Editing a minibinder against an alphaproteobacterial DUF3768 protein

The starting design was a 66-residue minibinder that sat strand to strand with a DUF3768 domain-containing protein from Alphaproteobacteria. All structures and binding effects here were computed, not measured.

Target sequence: MPKAPKGSKQESCAKTPEEQTLIRIRTLNDHLRQSGQGGRIVITHGVSALGRGAFFQIRYAIAQHTRFTNDNDPHGAHDFGTLAYQNLQILWKIDYYDLEMEYHSIDPANSDITIRVLTIMLASEY

Starting design: QLLDYEMSFERKGGKIYVVVVSPNGTEIIFEVDEEEAEEFLEDFEELSPDPELRRKARESFKEFLQ

Along the binder's third strand, Glu27, Ile29 and Glu31 made backbone hydrogen bonds with target Ile41 and Ile43. Binder Ile28 and Phe30 covered a hydrophobic patch formed by those isoleucines and target Phe55. From the binder's first helix, Glu36 reached target His45 and Asp43 paired with target Arg52. Each round edited the incumbent, meaning the best binder so far.

Round 1. Glu27Phe, Phe30Tyr and Asp33Glu changed residues that had, respectively, salt-bridged target Arg40, covered target Ile43 and Phe55, and grazed target His45. The set was predicted to be very unfavorable for binding and was dropped. Strand pairing survived, but the salt bridge and binder Thr26's hydrogen bond to target Gly36 vanished. Those losses, or a hydroxyl beside the hydrophobic patch, may have been responsible.

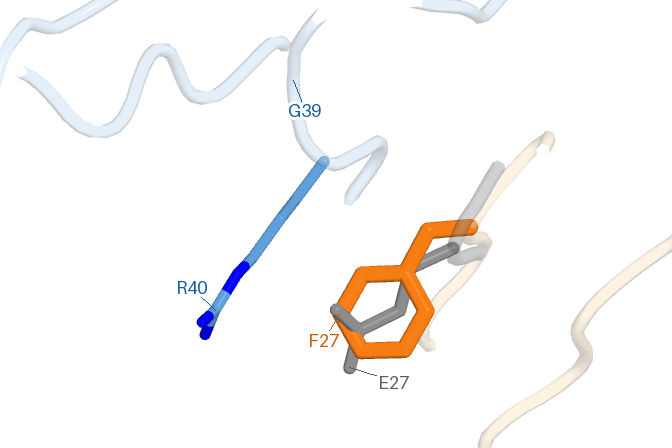
Glu27Phe near target Gly39 and Arg40, with the old side chain gray, the new one orange and target residues blue. In every panel, a dashed line is a polar contact in that particular model; some don't hold up in repeat predictions, and the text doesn't count them.

Round 2. Thr26His replaced the strand residue bonded to target Gly36, and Leu47Tyr replaced a first-helix residue that skimmed target Arg52. My read of the prediction: probably a loss in affinity, so the incumbent stayed. His26 lay against target Gly36 and Gln37 without the hydrogen bond, a plausible cost, and Tyr47 added no contact.

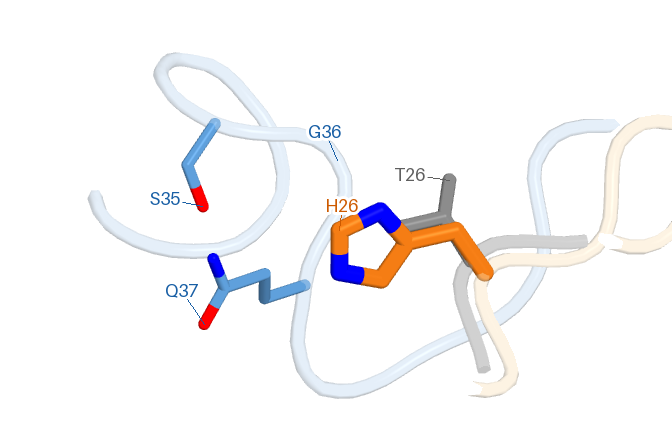
Thr26His beside target Ser35, Gly36 and Gln37.

Round 3. Ser22Glu changed a second-strand residue with no lasting target contact, while Glu36Ile replaced one that hydrogen-bonded target His45 and touched Ala49. The takeaway: predicted binding improved, and both edits were kept. Glu22 salt-bridged target Arg59, Ile36 nestled against target His45, Ser48 and Ala49, and binder Asp33 now hydrogen-bonded that histidine. Either the charge pair or the nonpolar packing could have helped.

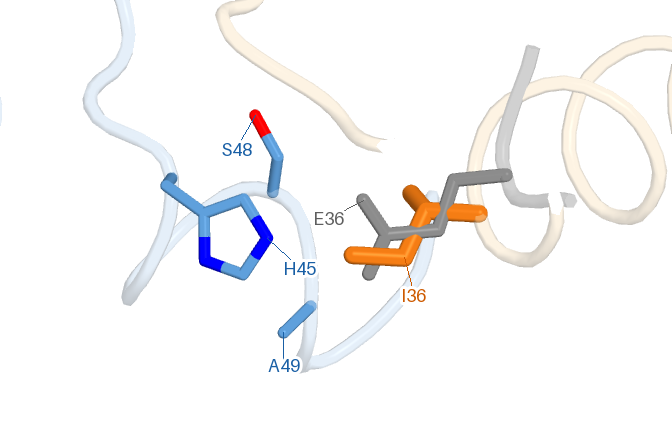
Glu36Ile with target His45, Ser48 and Ala49.

Round 4. Asn24Thr altered a loop contact with target Gln37, and Phe30Ser removed the ring resting on target Ile43, Ser48 and Phe55. In this binder, the pair sharply reduced modelled binding and was rejected. Ser30 reached only Ile43, and Thr24 hardly met the target. Uncovering the hydrophobic patch was a likely cause, though neither edit was tested alone.

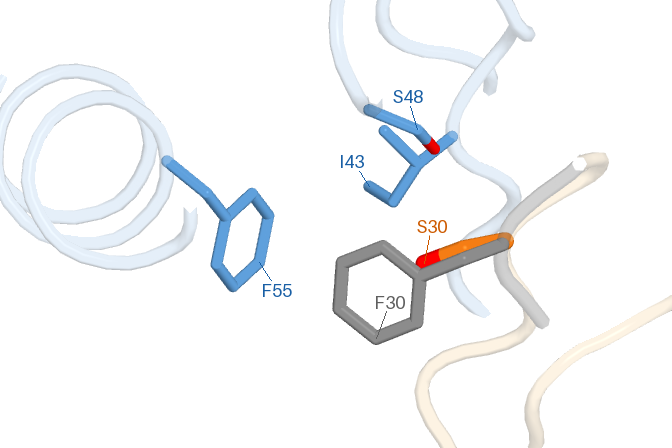
Phe30Ser with target Ile43, Ser48 and Phe55.

Round 5. Phe30Leu replaced the same ring, Glu31Thr changed a strand residue lying against target Thr44 and His45, and Leu47Gln changed the leucine skimming target Arg52. In the model, the trio appeared to impair binding, so it was discarded. Thr31 preserved the backbone bonds and Gln47 hydrogen-bonded Arg52, but Leu30 lost target Phe55. That missing aromatic contact may have outweighed the gains.

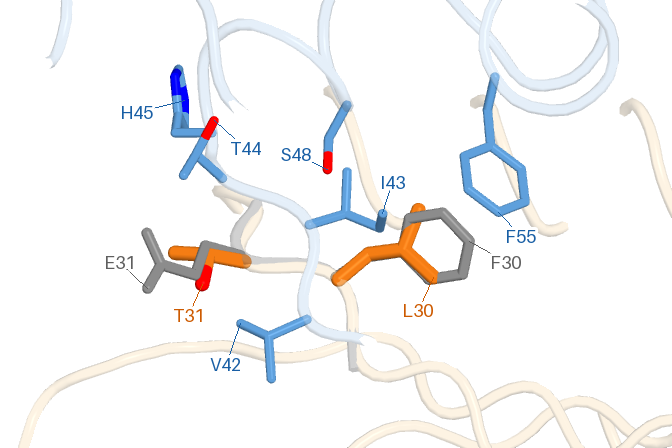
Glu31Thr and Phe30Leu with target Val42 through His45, Ser48 and Phe55.

Round 6. Glu31Met changed the residue whose backbone bonded target Ile43 and Ser48, while Phe40Asn removed a first-helix ring touching that serine. The pair was expected to weaken binding greatly and was not kept. The binder could no longer be placed reliably, so there were no contacts to interpret. Possibly Phe40 had also supported the binder's own fold.

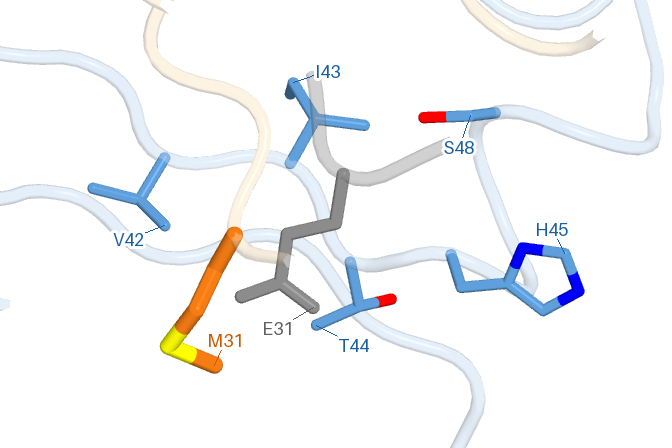
Glu31Met with target Val42 through His45 and Ser48.

Round 7. Gln1Phe, Ile29Leu and Asp43Glu changed a terminus off the interface, a strand residue paired with target Ile41 and Ile43, and an aspartate by then only brushing target Arg52. The set was computed to be about neutral for binding, leaving the incumbent in place. Leu29 retained the backbone bonds, and Glu43 salt-bridged Arg52 with no evident net benefit.

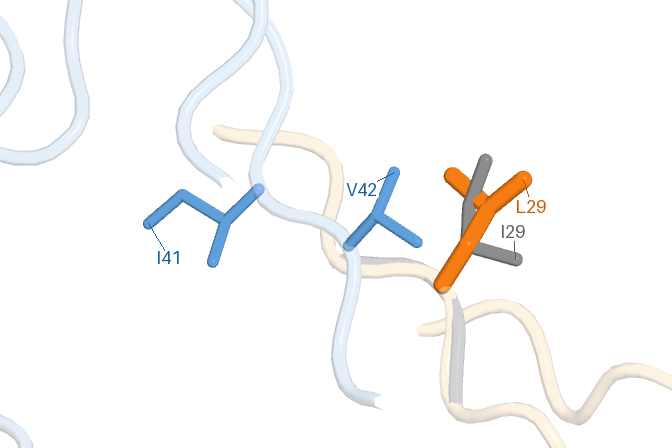
Ile29Leu beside target Ile41 and Val42.

Round 8. Ile28Leu reshaped the side chain covering target Ile41, Ile43 and Phe55, and Ile29Val shortened its backbone-paired neighbor. My read of the model: probably no real difference in affinity, and neither was adopted. Leu28 lost Ile43 while Val29 picked up target Arg40 and Val42, perhaps an even trade.

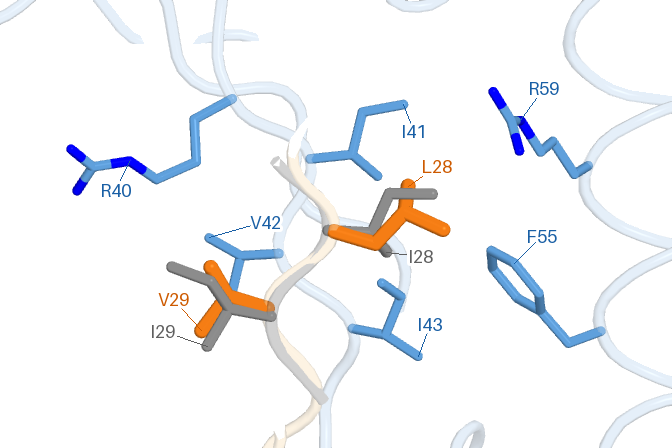
Ile28Leu and Ile29Val with target Arg40 through Ile43, Phe55 and Arg59.

Round 9. Phe30Val, Glu31Gln and Val32Gln changed the ring on the hydrophobic patch, the residue paired with target Ile43, and a loop residue grazing target His45 and Ser48. The takeaway: predicted binding deteriorated badly, and the incumbent stood. No trustworthy bound arrangement emerged. Losing the ring was a reasonable suspect given earlier rounds, but there were no contacts to confirm it.

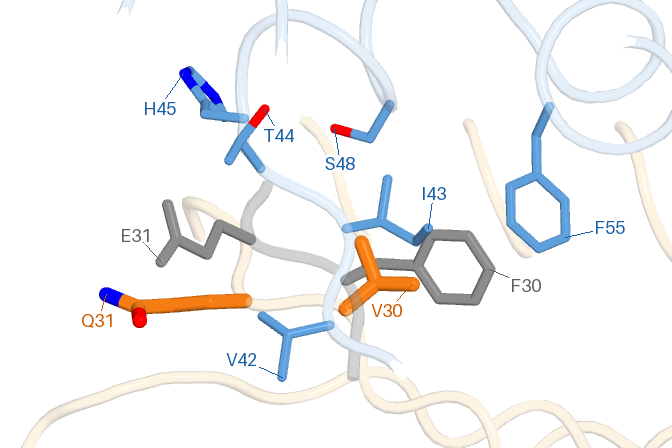
Glu31Gln and Phe30Val with target Val42 through His45, Ser48 and Phe55.

Round 10. Leu47Glu replaced the leucine at the edge of target Arg52, and Lys62Glu reversed a second-helix charge off the interface. In this binder, the pair did not appreciably alter computed binding and was set aside. Glu47 did salt-bridge Arg52, but surface charge pairs compete with water, which may have limited its value.

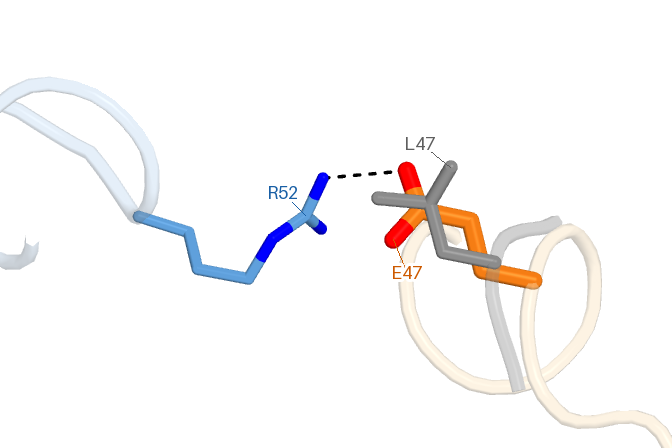
Leu47Glu beside target Arg52.

Round 11. Leu2Trp enlarged a loop residue resting on target Arg52 and Phe56, and Leu47Glu again replaced the leucine near that arginine. The pair appeared to improve binding in the model and was carried forward. Trp2 kept both partners, Glu47 packed against and salt-bridged Arg52, binder Tyr5 reached target Phe56, and binder Asn24 bonded the backbone of target Ser35. Comparison with round 10 pointed toward tryptophan, whose broad ring suits arginine and phenylalanine, although it may have needed Glu47.

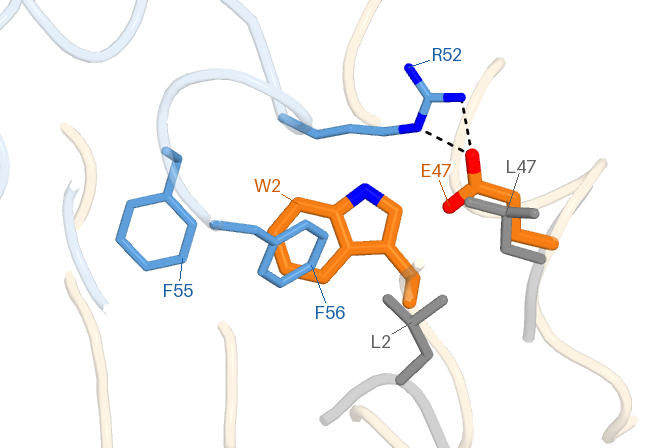
Leu2Trp and Leu47Glu with target Arg52, Phe55 and Phe56.

Round 12. Leu3Gly and Asp50Asn in loops, plus Leu53Asn in the second helix, changed residues with no persistent target contact. The trio was expected to improve binding and joined the incumbent. The replacements made no lasting contact either, so the interface did not explain the gain.

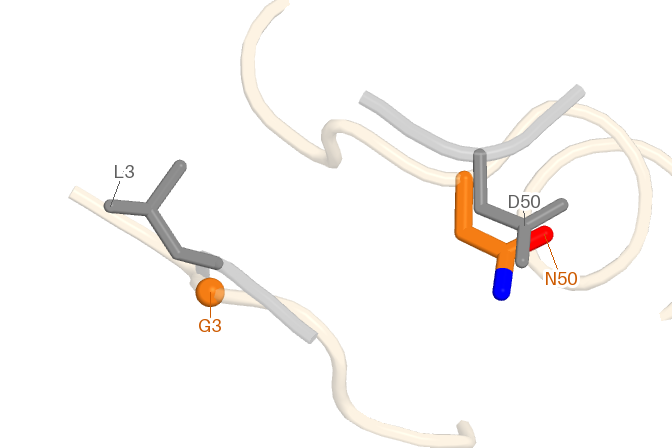
Leu3Gly and Asp50Asn, with no target residue near enough to show.

Round 13. Ile28Phe enlarged a residue on the hydrophobic patch, Ile36Leu reshaped the contact with target His45, Ser48 and Ala49, and Phe40Glu replaced the ring against that serine. The set was predicted to be unfavorable for binding and was dropped. Phe28 added target Arg59, but Leu36 lost His45 and Glu40 scarcely reached Ser48. Looser packing by the binder's first helix was a plausible cause.

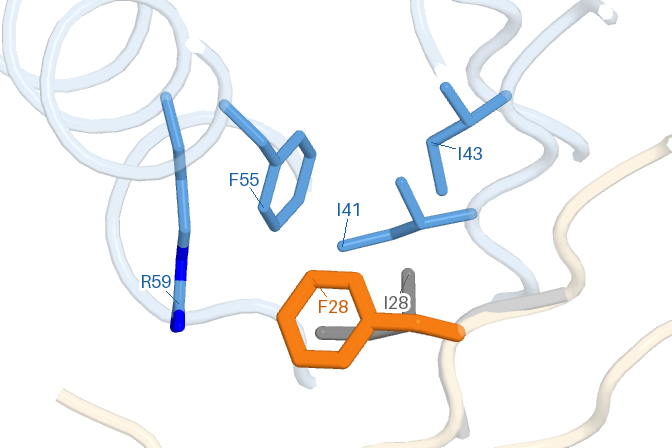
Ile28Phe with target Ile41, Ile43, Phe55 and Arg59.

Round 14. Glu27Asn changed a residue then holding only its backbone bond to target Ile41, and Glu31Ala trimmed one lying on target Val42 and Thr44. My read of the prediction: probably no real change in affinity, so the incumbent remained. Both kept their backbone bonds, and Ala31 touched target Thr44 and His45, suggesting these positions worked mainly through the backbone.

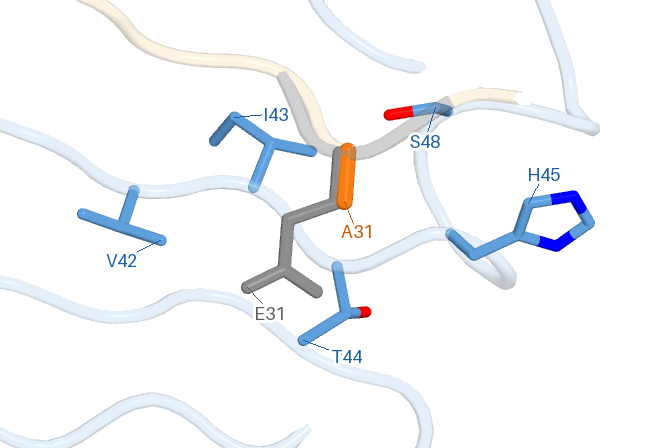
Glu31Ala with target Val42 through His45 and Ser48.

Round 15. Glu22Met, Ile29Val and Asp33Ser changed the salt-bridge partner of target Arg59, a strand-pairing residue, and the loop residue bonded to target His45. The takeaway: modelled binding deteriorated steeply, and none was kept. Val29 touched target Arg40, but Met22 lost Arg59, Ser33 only grazed His45, and binder Ile36 and Phe40 came off target Ser48. The weakened contacts around His45 and Ser48 may have been costly.

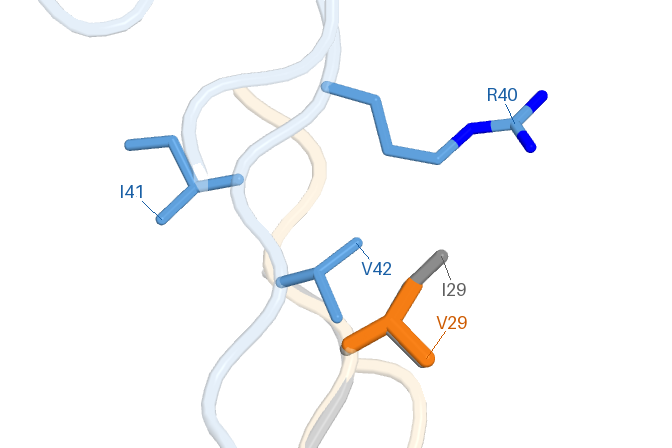
Ile29Val with target Arg40, Ile41 and Val42.

Round 16. Glu22Lys reversed the charge paired with target Arg59, and Ile28Leu revisited the contact with target Ile41, Ile43 and Phe55. In this binder, the pair left predicted binding essentially unchanged and was not adopted. The Arg59 bridge and residue 28's contact with Ile43 disappeared, while binder Glu27 bridged target Arg40 and binder Ile29 met target Val42. Either these compensated or the Arg59 bridge mattered little, so its loss alone seemed unlikely to explain round 15.

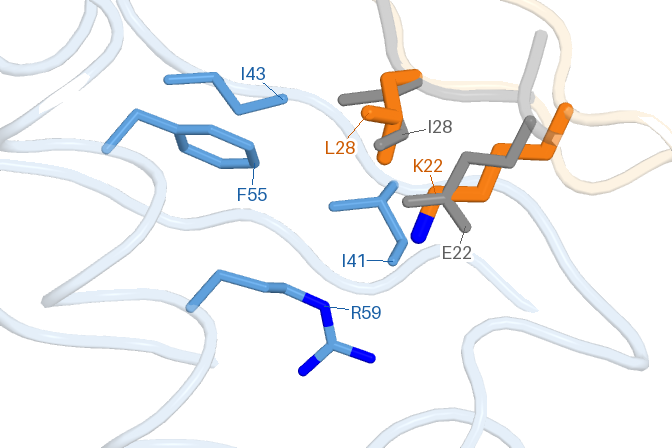
Ile28Leu and Glu22Lys with target Ile41, Ile43, Phe55 and Arg59.

The best design was the incumbent from round 12, predicted to bind far better than the start. It carried Leu2Trp, Leu3Gly, Ser22Glu, Glu36Ile, Leu47Glu, Asp50Asn and Leu53Asn.

Final design: QWGDYEMSFERKGGKIYVVVVEPNGTEIIFEVDEEIAEEFLEDFEEESPNPENRRKARESFKEFLQ

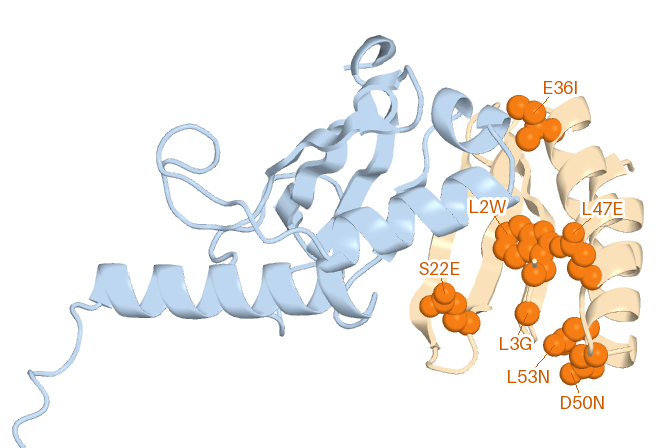
The final complex, with the target pale blue, the binder pale orange and side chains that differ from the start as orange spheres.

Overall, the predictions favored a binder strand paired with target Ile41 and Ile43 through positions 27, 29 and 31, where side chains had some freedom. They favored isoleucine or leucine at 28 and phenylalanine at 30 over target Phe55, with Thr26 bonded to target Gly36. Around target His45 and Ser48, the preferred binder residues were a hydrogen-bonding Asp33 and nonpolar Ile36 and Phe40. Target Arg52 and Phe56 were best served by binder Trp2, with acidic residues at 43 and 47 beside the arginine.

Although edits always came in groups, the predictions argued against replacing binder Phe30, making position 40 polar, or giving up the hydrogen bonds from Thr26 and Asp33. They also gave little reason to chase salt bridges alone, since designs gained or traded them with no clear change in predicted binding.